# Editing an antibody against a DUF982 protein

The target is a DUF982 domain-containing protein from Rhizobiaceae, or possibly one domain of it. Its site is largely helical, with exposed hydrophobic side chains beside an acidic loop.

Target sequence: MRRGHWERPITYEEDNRGGYRTIWSAEEAAHALLLMWPVDDGDEYWEAQRVCLAVMEGERSAEDARIAFLKAAAEAGVFVRGQ

The binder is an antibody Fv, numbered sequentially along each chain.

Starting design: VH: QVQLVQSGAEVKKPGSSVKVSCKASGGSSKKYFIGWVRQAPGQGLEWVGSVLPHLGILNYARKFQGRVTITADKSSNIAYMELTSLRFEDTAVYYCARSKPFFVIPNFPILPSGIDVWGQGTTVTVSS VL: QSALTQPPSASGSPGQSVTISCTGTYNDDVGFDSISWYQQHAGKVPKLMIFEVNKRPSGVPDRFSGSKSGNTASLTVSGLQAEDEADYYCSSVDISEESLVFGGGTKLTVL

All structures and changes in binding here are computed, not measured. Each mutant is made from, and compared with, the best design so far.

## Heavy-chain K31→Y

Does K31→Y, in CDR-H1, enhance predicted affinity?

Result: No, it diminishes it. Lysine hydrogen-bonds to the backbone of target L33 and V39 and lies against L34, D40 and Y45. With tyrosine, no reliable binding arrangement emerges. A rigid, uncharged ring probably cannot replace a flexible, positive side chain here.

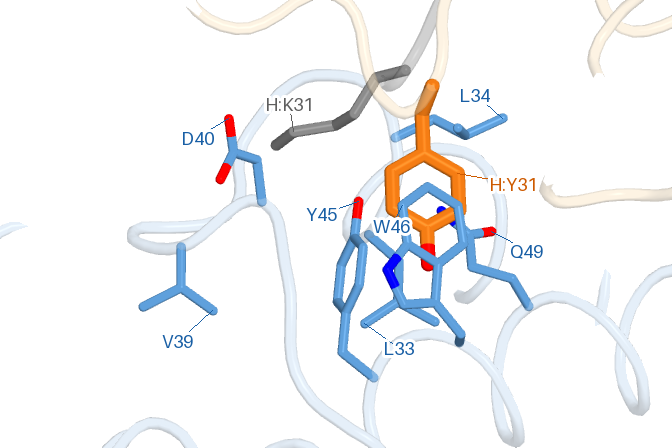
Heavy-chain K31→Y overlaid on the earlier pose near target L33, V39 and D40, with the old side chain gray, the new one orange and target residues blue. Dashes in these pictures mark polar contacts in a single prediction; the text goes by what most predictions agree on, which may be fewer bonds.

## Heavy-chain K31→R

What is K31→R predicted to do to binding?

Result: It enhances binding and is kept. Arginine retains lysine's packing and the bond to target L33, while trading the backbone of V39 for that of W37. Its broad, positive guanidinium group may reach backbone carbonyls more effectively.

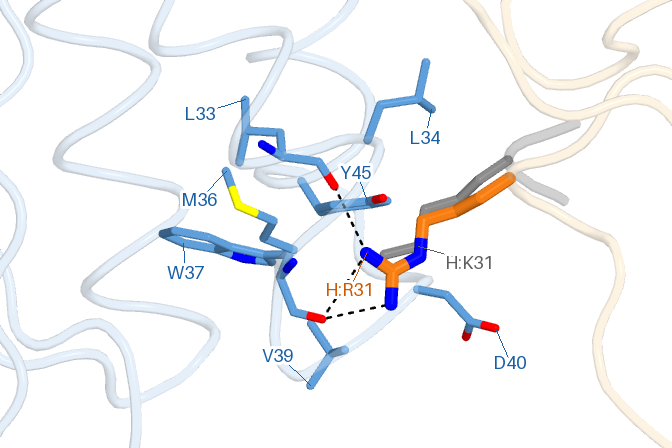
Heavy-chain K31→R with target L33, L34, W37 and V39.

## Heavy-chain K30→R

Should K30→R be considered a gain-of-binding mutant?

Result: No, predicted binding is neutral, so lysine stays. Both side chains rest against target D41 and W46. Arginine moves the salt bridge from D41 to D40 and hydrogen-bonds to the D40 backbone, apparently an even exchange.

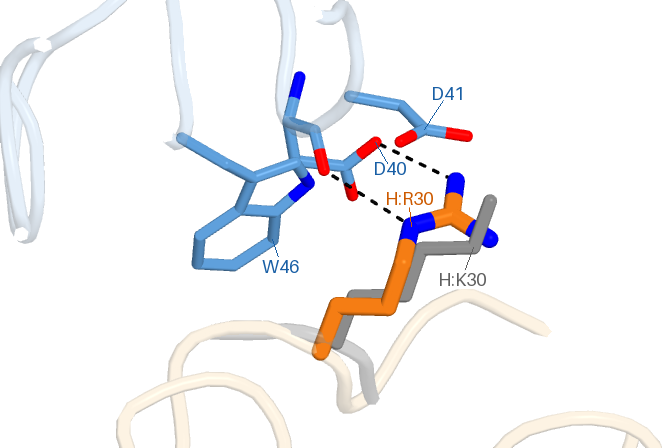
Heavy-chain K30→R with target D40, D41 and W46.

## Heavy-chain R31→I

Does R31→I raise the expected affinity?

Result: No, it lowers it sharply. Isoleucine cannot make arginine's side-chain hydrogen bonds to target L33 and W37, and the mutant's placement is uncertain. Together with tyrosine, this suggests that the position needs a long, positively charged donor.

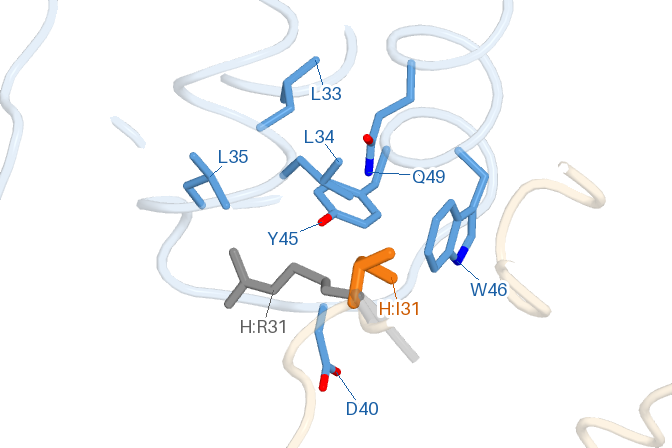
Heavy-chain R31→I overlaid on the earlier pose near target L33, L34, D40 and Y45.

## Heavy-chain F103→M

How does F103→M, in CDR-H3, affect modelled binding?

Result: It strengthens binding and is carried forward. Phenylalanine contacts target A30, H31, L34 and L35. Methionine keeps A30 and H31, leaves the leucines and reaches M56. A flexible hydrophobic chain may follow this helical surface better than a flat ring.

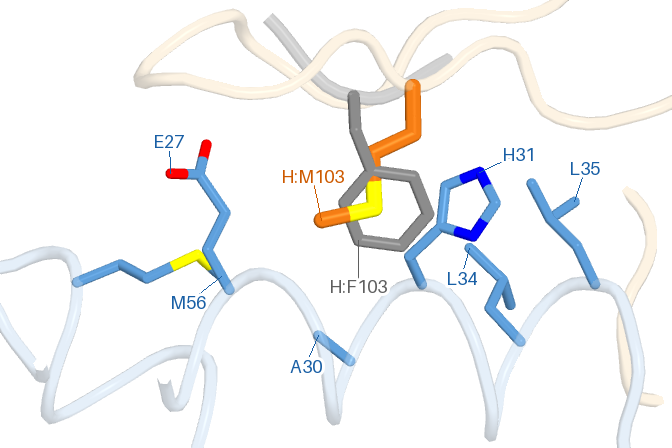
Heavy-chain F103→M with target A30, H31, L34, L35 and M56.

## Heavy-chain S28→H

Does S28→H, in CDR-H1, count as a predicted gain?

Result: No, binding is about the same, and serine stays. Histidine loses serine's hydrogen bond to target D40 and finds no lasting contact. Heavy-chain S29 bonds to D40 instead, which may compensate.

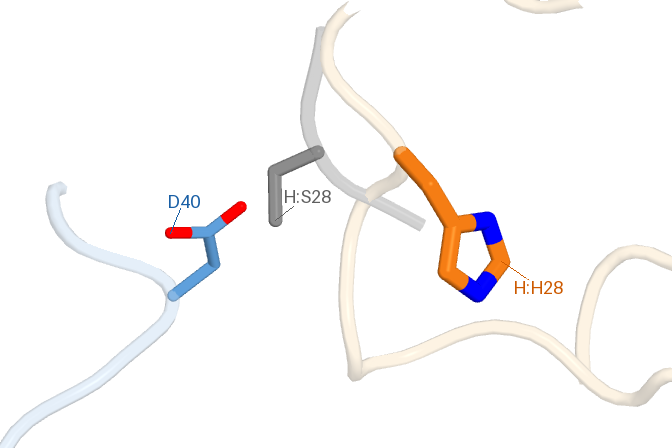
Heavy-chain S28→H with target D40.

## Heavy-chain N107→Y

Does N107→Y, in CDR-H3, show enhanced computed affinity?

Result: Yes, and it joins the best design so far. Yet the backbone hydrogen bond from this position to target E27 disappears, and tyrosine makes no persistent contact with the target. The contacts do not explain the gain.

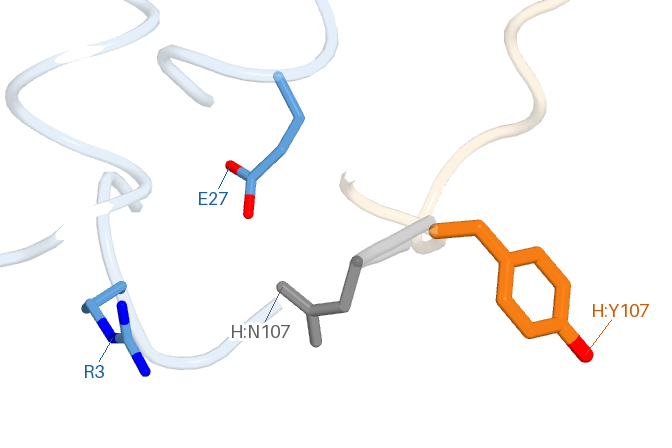
Heavy-chain N107→Y with target R3 and E27.

## Heavy-chain L55→M

What is L55→M, in CDR-H2, expected to do to binding?

Result: It impairs binding, so leucine stays. Leucine nestles against target W46, Q49 and L53, whereas methionine keeps only Q49. The compact, branched shape seems to fit this patch better.

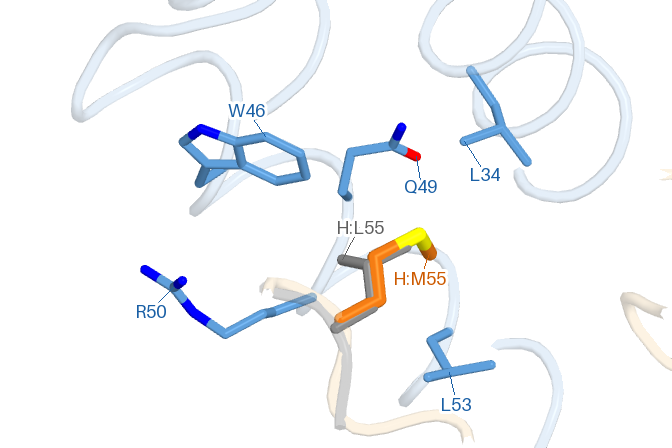
Heavy-chain L55→M with target W46, Q49 and L53.

## Heavy-chain K30→R + F108→Y + P109→L

Is K30→R + F108→Y + P109→L a gain-of-binding mutant?

Result: No, it is predicted to lose binding and is dropped. Arginine adds a salt bridge to target D40 alongside D41. In CDR-H3, tyrosine hydrogen-bonds to target E27 and touches M56, where phenylalanine had no stable contact; position 109 has none before or after.

Meanwhile, heavy-chain M103 gains target L34, but heavy-chain I105 loses target E28 and H31. Removing proline may reshape the loop, though no single edit can be blamed.

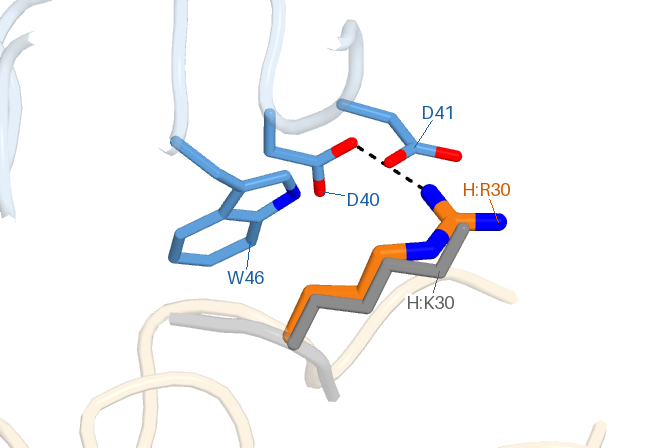
Heavy-chain K30→R with target D40, D41 and W46.

## Heavy-chain K30→R

With heavy-chain M103 and Y107 in place, does K30→R alone enhance predicted affinity?

Result: No, affinity is comparable, and lysine remains. Arginine preserves the contacts with target D41 and W46 and adds a salt bridge to D40. An exposed ion pair may repay little more than the cost of shedding water.

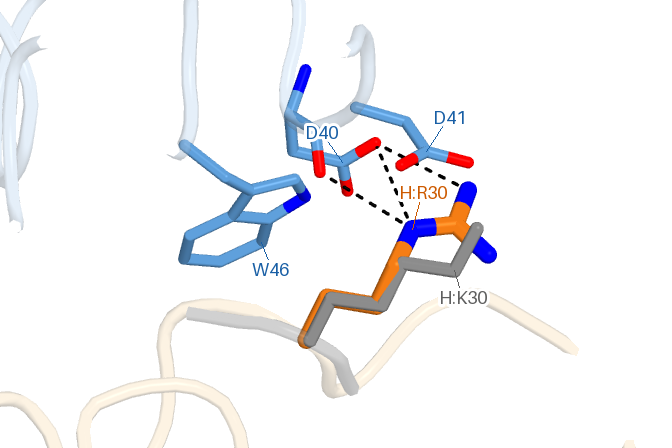
Heavy-chain K30→R with target D40, D41 and W46.

## Heavy-chain L55→F

What does L55→F do to computed binding?

Result: It weakens binding greatly and is discarded. Phenylalanine keeps target Q49 and L53 but swaps W46 for L34. Heavy-chain K30 also loses its packing against target D41, and heavy-chain R31 against target Y45, so the ring may disturb the neighboring loop's fit. Both replacements for leucine give up W46.

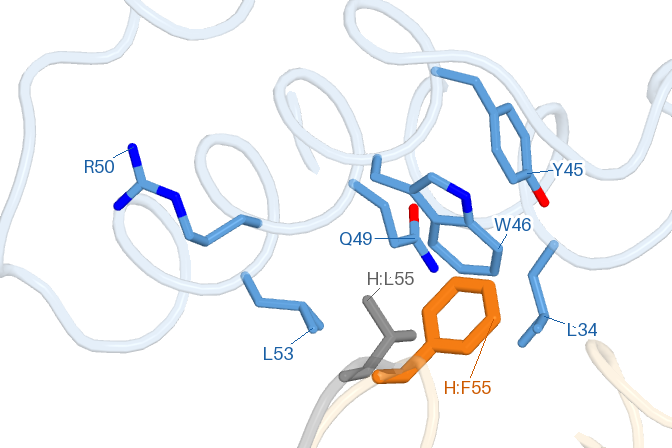
Heavy-chain L55→F with target L34, W46, Q49 and L53.

## Heavy-chain K30→R + I105→M + F108→Y

Should K30→R + I105→M + F108→Y be considered a predicted gain?

Result: No, it is neutral and is not kept. Arginine again pairs with target D40 and D41, also bonding to the D40 backbone. Methionine covers target E27, E28 and H31 just as isoleucine does, and neither aromatic at 108 holds a contact. The CDR-H3 edits thus add no new partners.

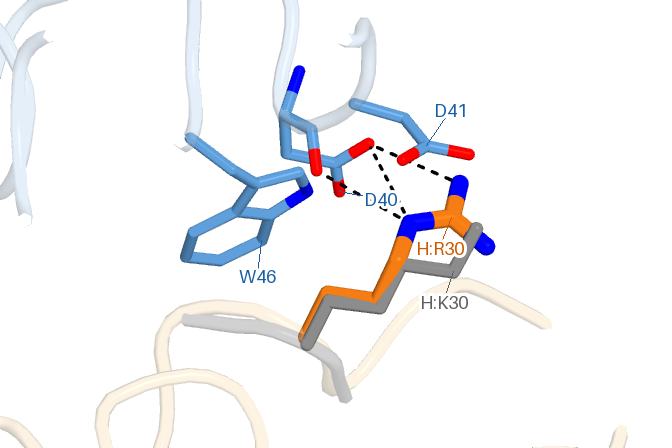
Heavy-chain K30→R with target D40, D41 and W46.

## Heavy-chain H54→Q

Does H54→Q, in CDR-H2, improve modelled affinity?

Result: No, affinity is similar, so histidine stays. Both residues lean on target W46, suggesting that this contact does not require a ring.

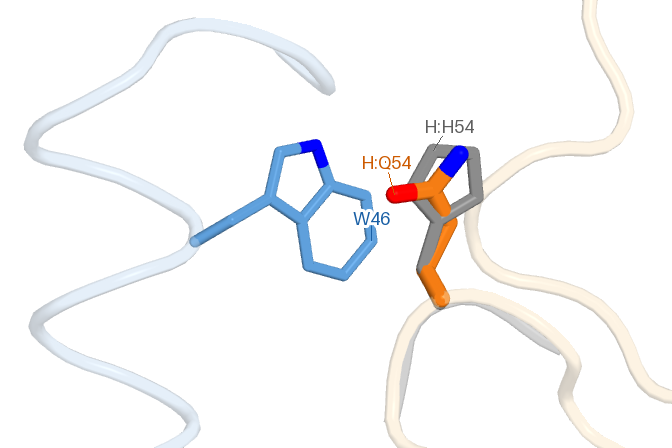
Heavy-chain H54→Q with target W46.

## Heavy-chain P101→V

How is P101→V, in CDR-H3, predicted to affect binding?

Result: It leaves binding essentially unchanged, and proline is retained. Proline touches target L34 and L35, valine only L35. Heavy-chain K30 gains target D40, while heavy-chain L55 trades target W46 for R50. These shifts may offset one another.

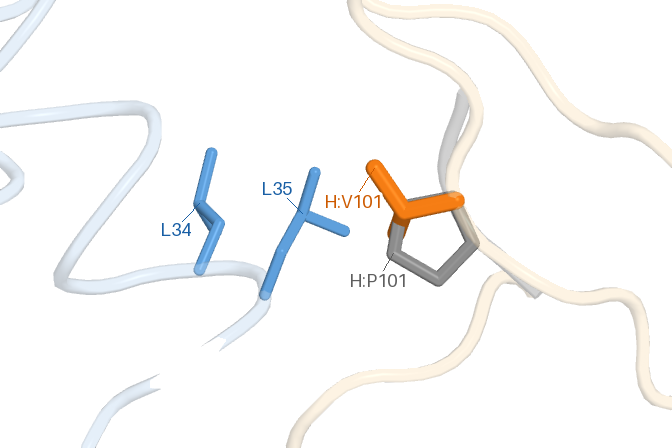
Heavy-chain P101→V with target L34 and L35.

## Heavy-chain K30→R + L52→F + I105→L

Is K30→R + L52→F + I105→L a gain-of-binding mutant?

Result: Yes, it gains predicted binding, and all three edits are kept. In CDR-H2, leucine 52 only grazes target L34, whereas phenylalanine settles against both L34 and W46. Arginine pairs with target D40 and D41, and leucine 105 preserves isoleucine's contacts with target E27, E28 and H31.

Since K30→R alone is neutral, the added aromatic packing is a plausible explanation, but no mutant isolates it.

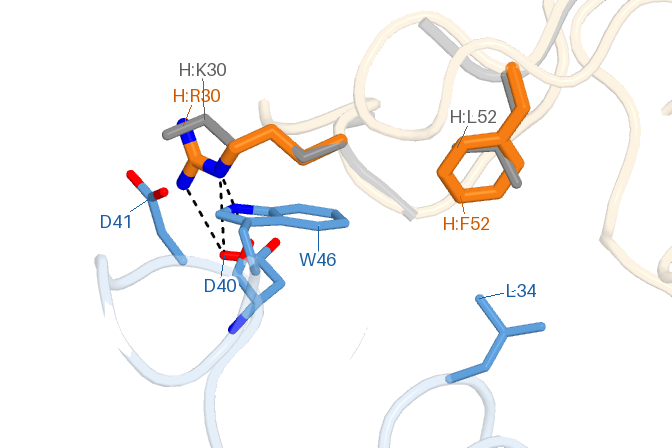
Heavy-chain K30→R + L52→F with target L34, D40, D41 and W46.

## The final design

The best design overall carries heavy-chain K30→R + K31→R + L52→F + F103→M + I105→L + N107→Y. It is predicted to bind far better than the start, with moderate confidence in the interface.

Final design: VH: QVQLVQSGAEVKKPGSSVKVSCKASGGSSRRYFIGWVRQAPGQGLEWVGSVFPHLGILNYARKFQGRVTITADKSSNIAYMELTSLRFEDTAVYYCARSKPFMVLPYFPILPSGIDVWGQGTTVTVSS VL: QSALTQPPSASGSPGQSVTISCTGTYNDDVGFDSISWYQQHAGKVPKLMIFEVNKRPSGVPDRFSGSKSGNTASLTVSGLQAEDEADYYCSSVDISEESLVFGGGTKLTVL

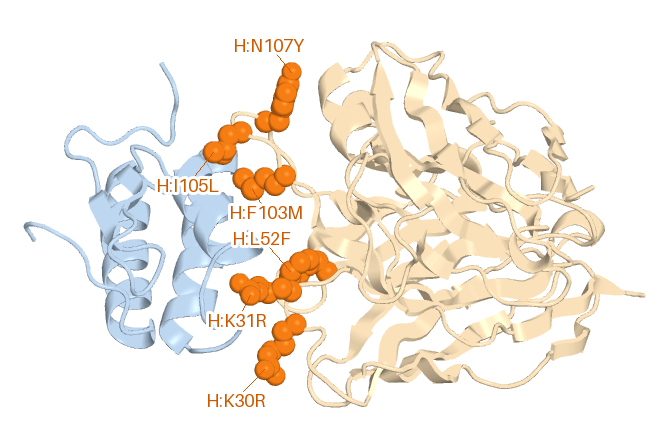
The final complex, with the target pale blue, the binder pale orange and side chains that differ from the start as orange spheres.

## What does this target want from a binder?

The modelled interface runs through the heavy-chain loops. In CDR-H1, the predictions favor arginine at 31, bonding to the backbone of target L33 and W37. Either lysine or arginine at 30 serves the acidic loop at target D40 and D41.

In CDR-H2, they favor leucine at 55 against target W46, Q49 and L53, with histidine or glutamine at 54. Phenylalanine at 52 spans target L34 and W46, though it is supported only in combination.

In CDR-H3, they favor methionine at 103, reaching target A30, H31 and M56, and tyrosine at 107, for reasons that remain unclear. An aliphatic side chain at 105 covers target E27, E28 and H31, while heavy-chain P101 and I110 rest on target L34 and heavy-chain F108 on target M56.

The predictions argue against tyrosine or isoleucine at heavy-chain 31, methionine or phenylalanine at 55, and the combination containing P109→L. An extra salt bridge or hydrogen bond does not by itself ensure stronger predicted binding.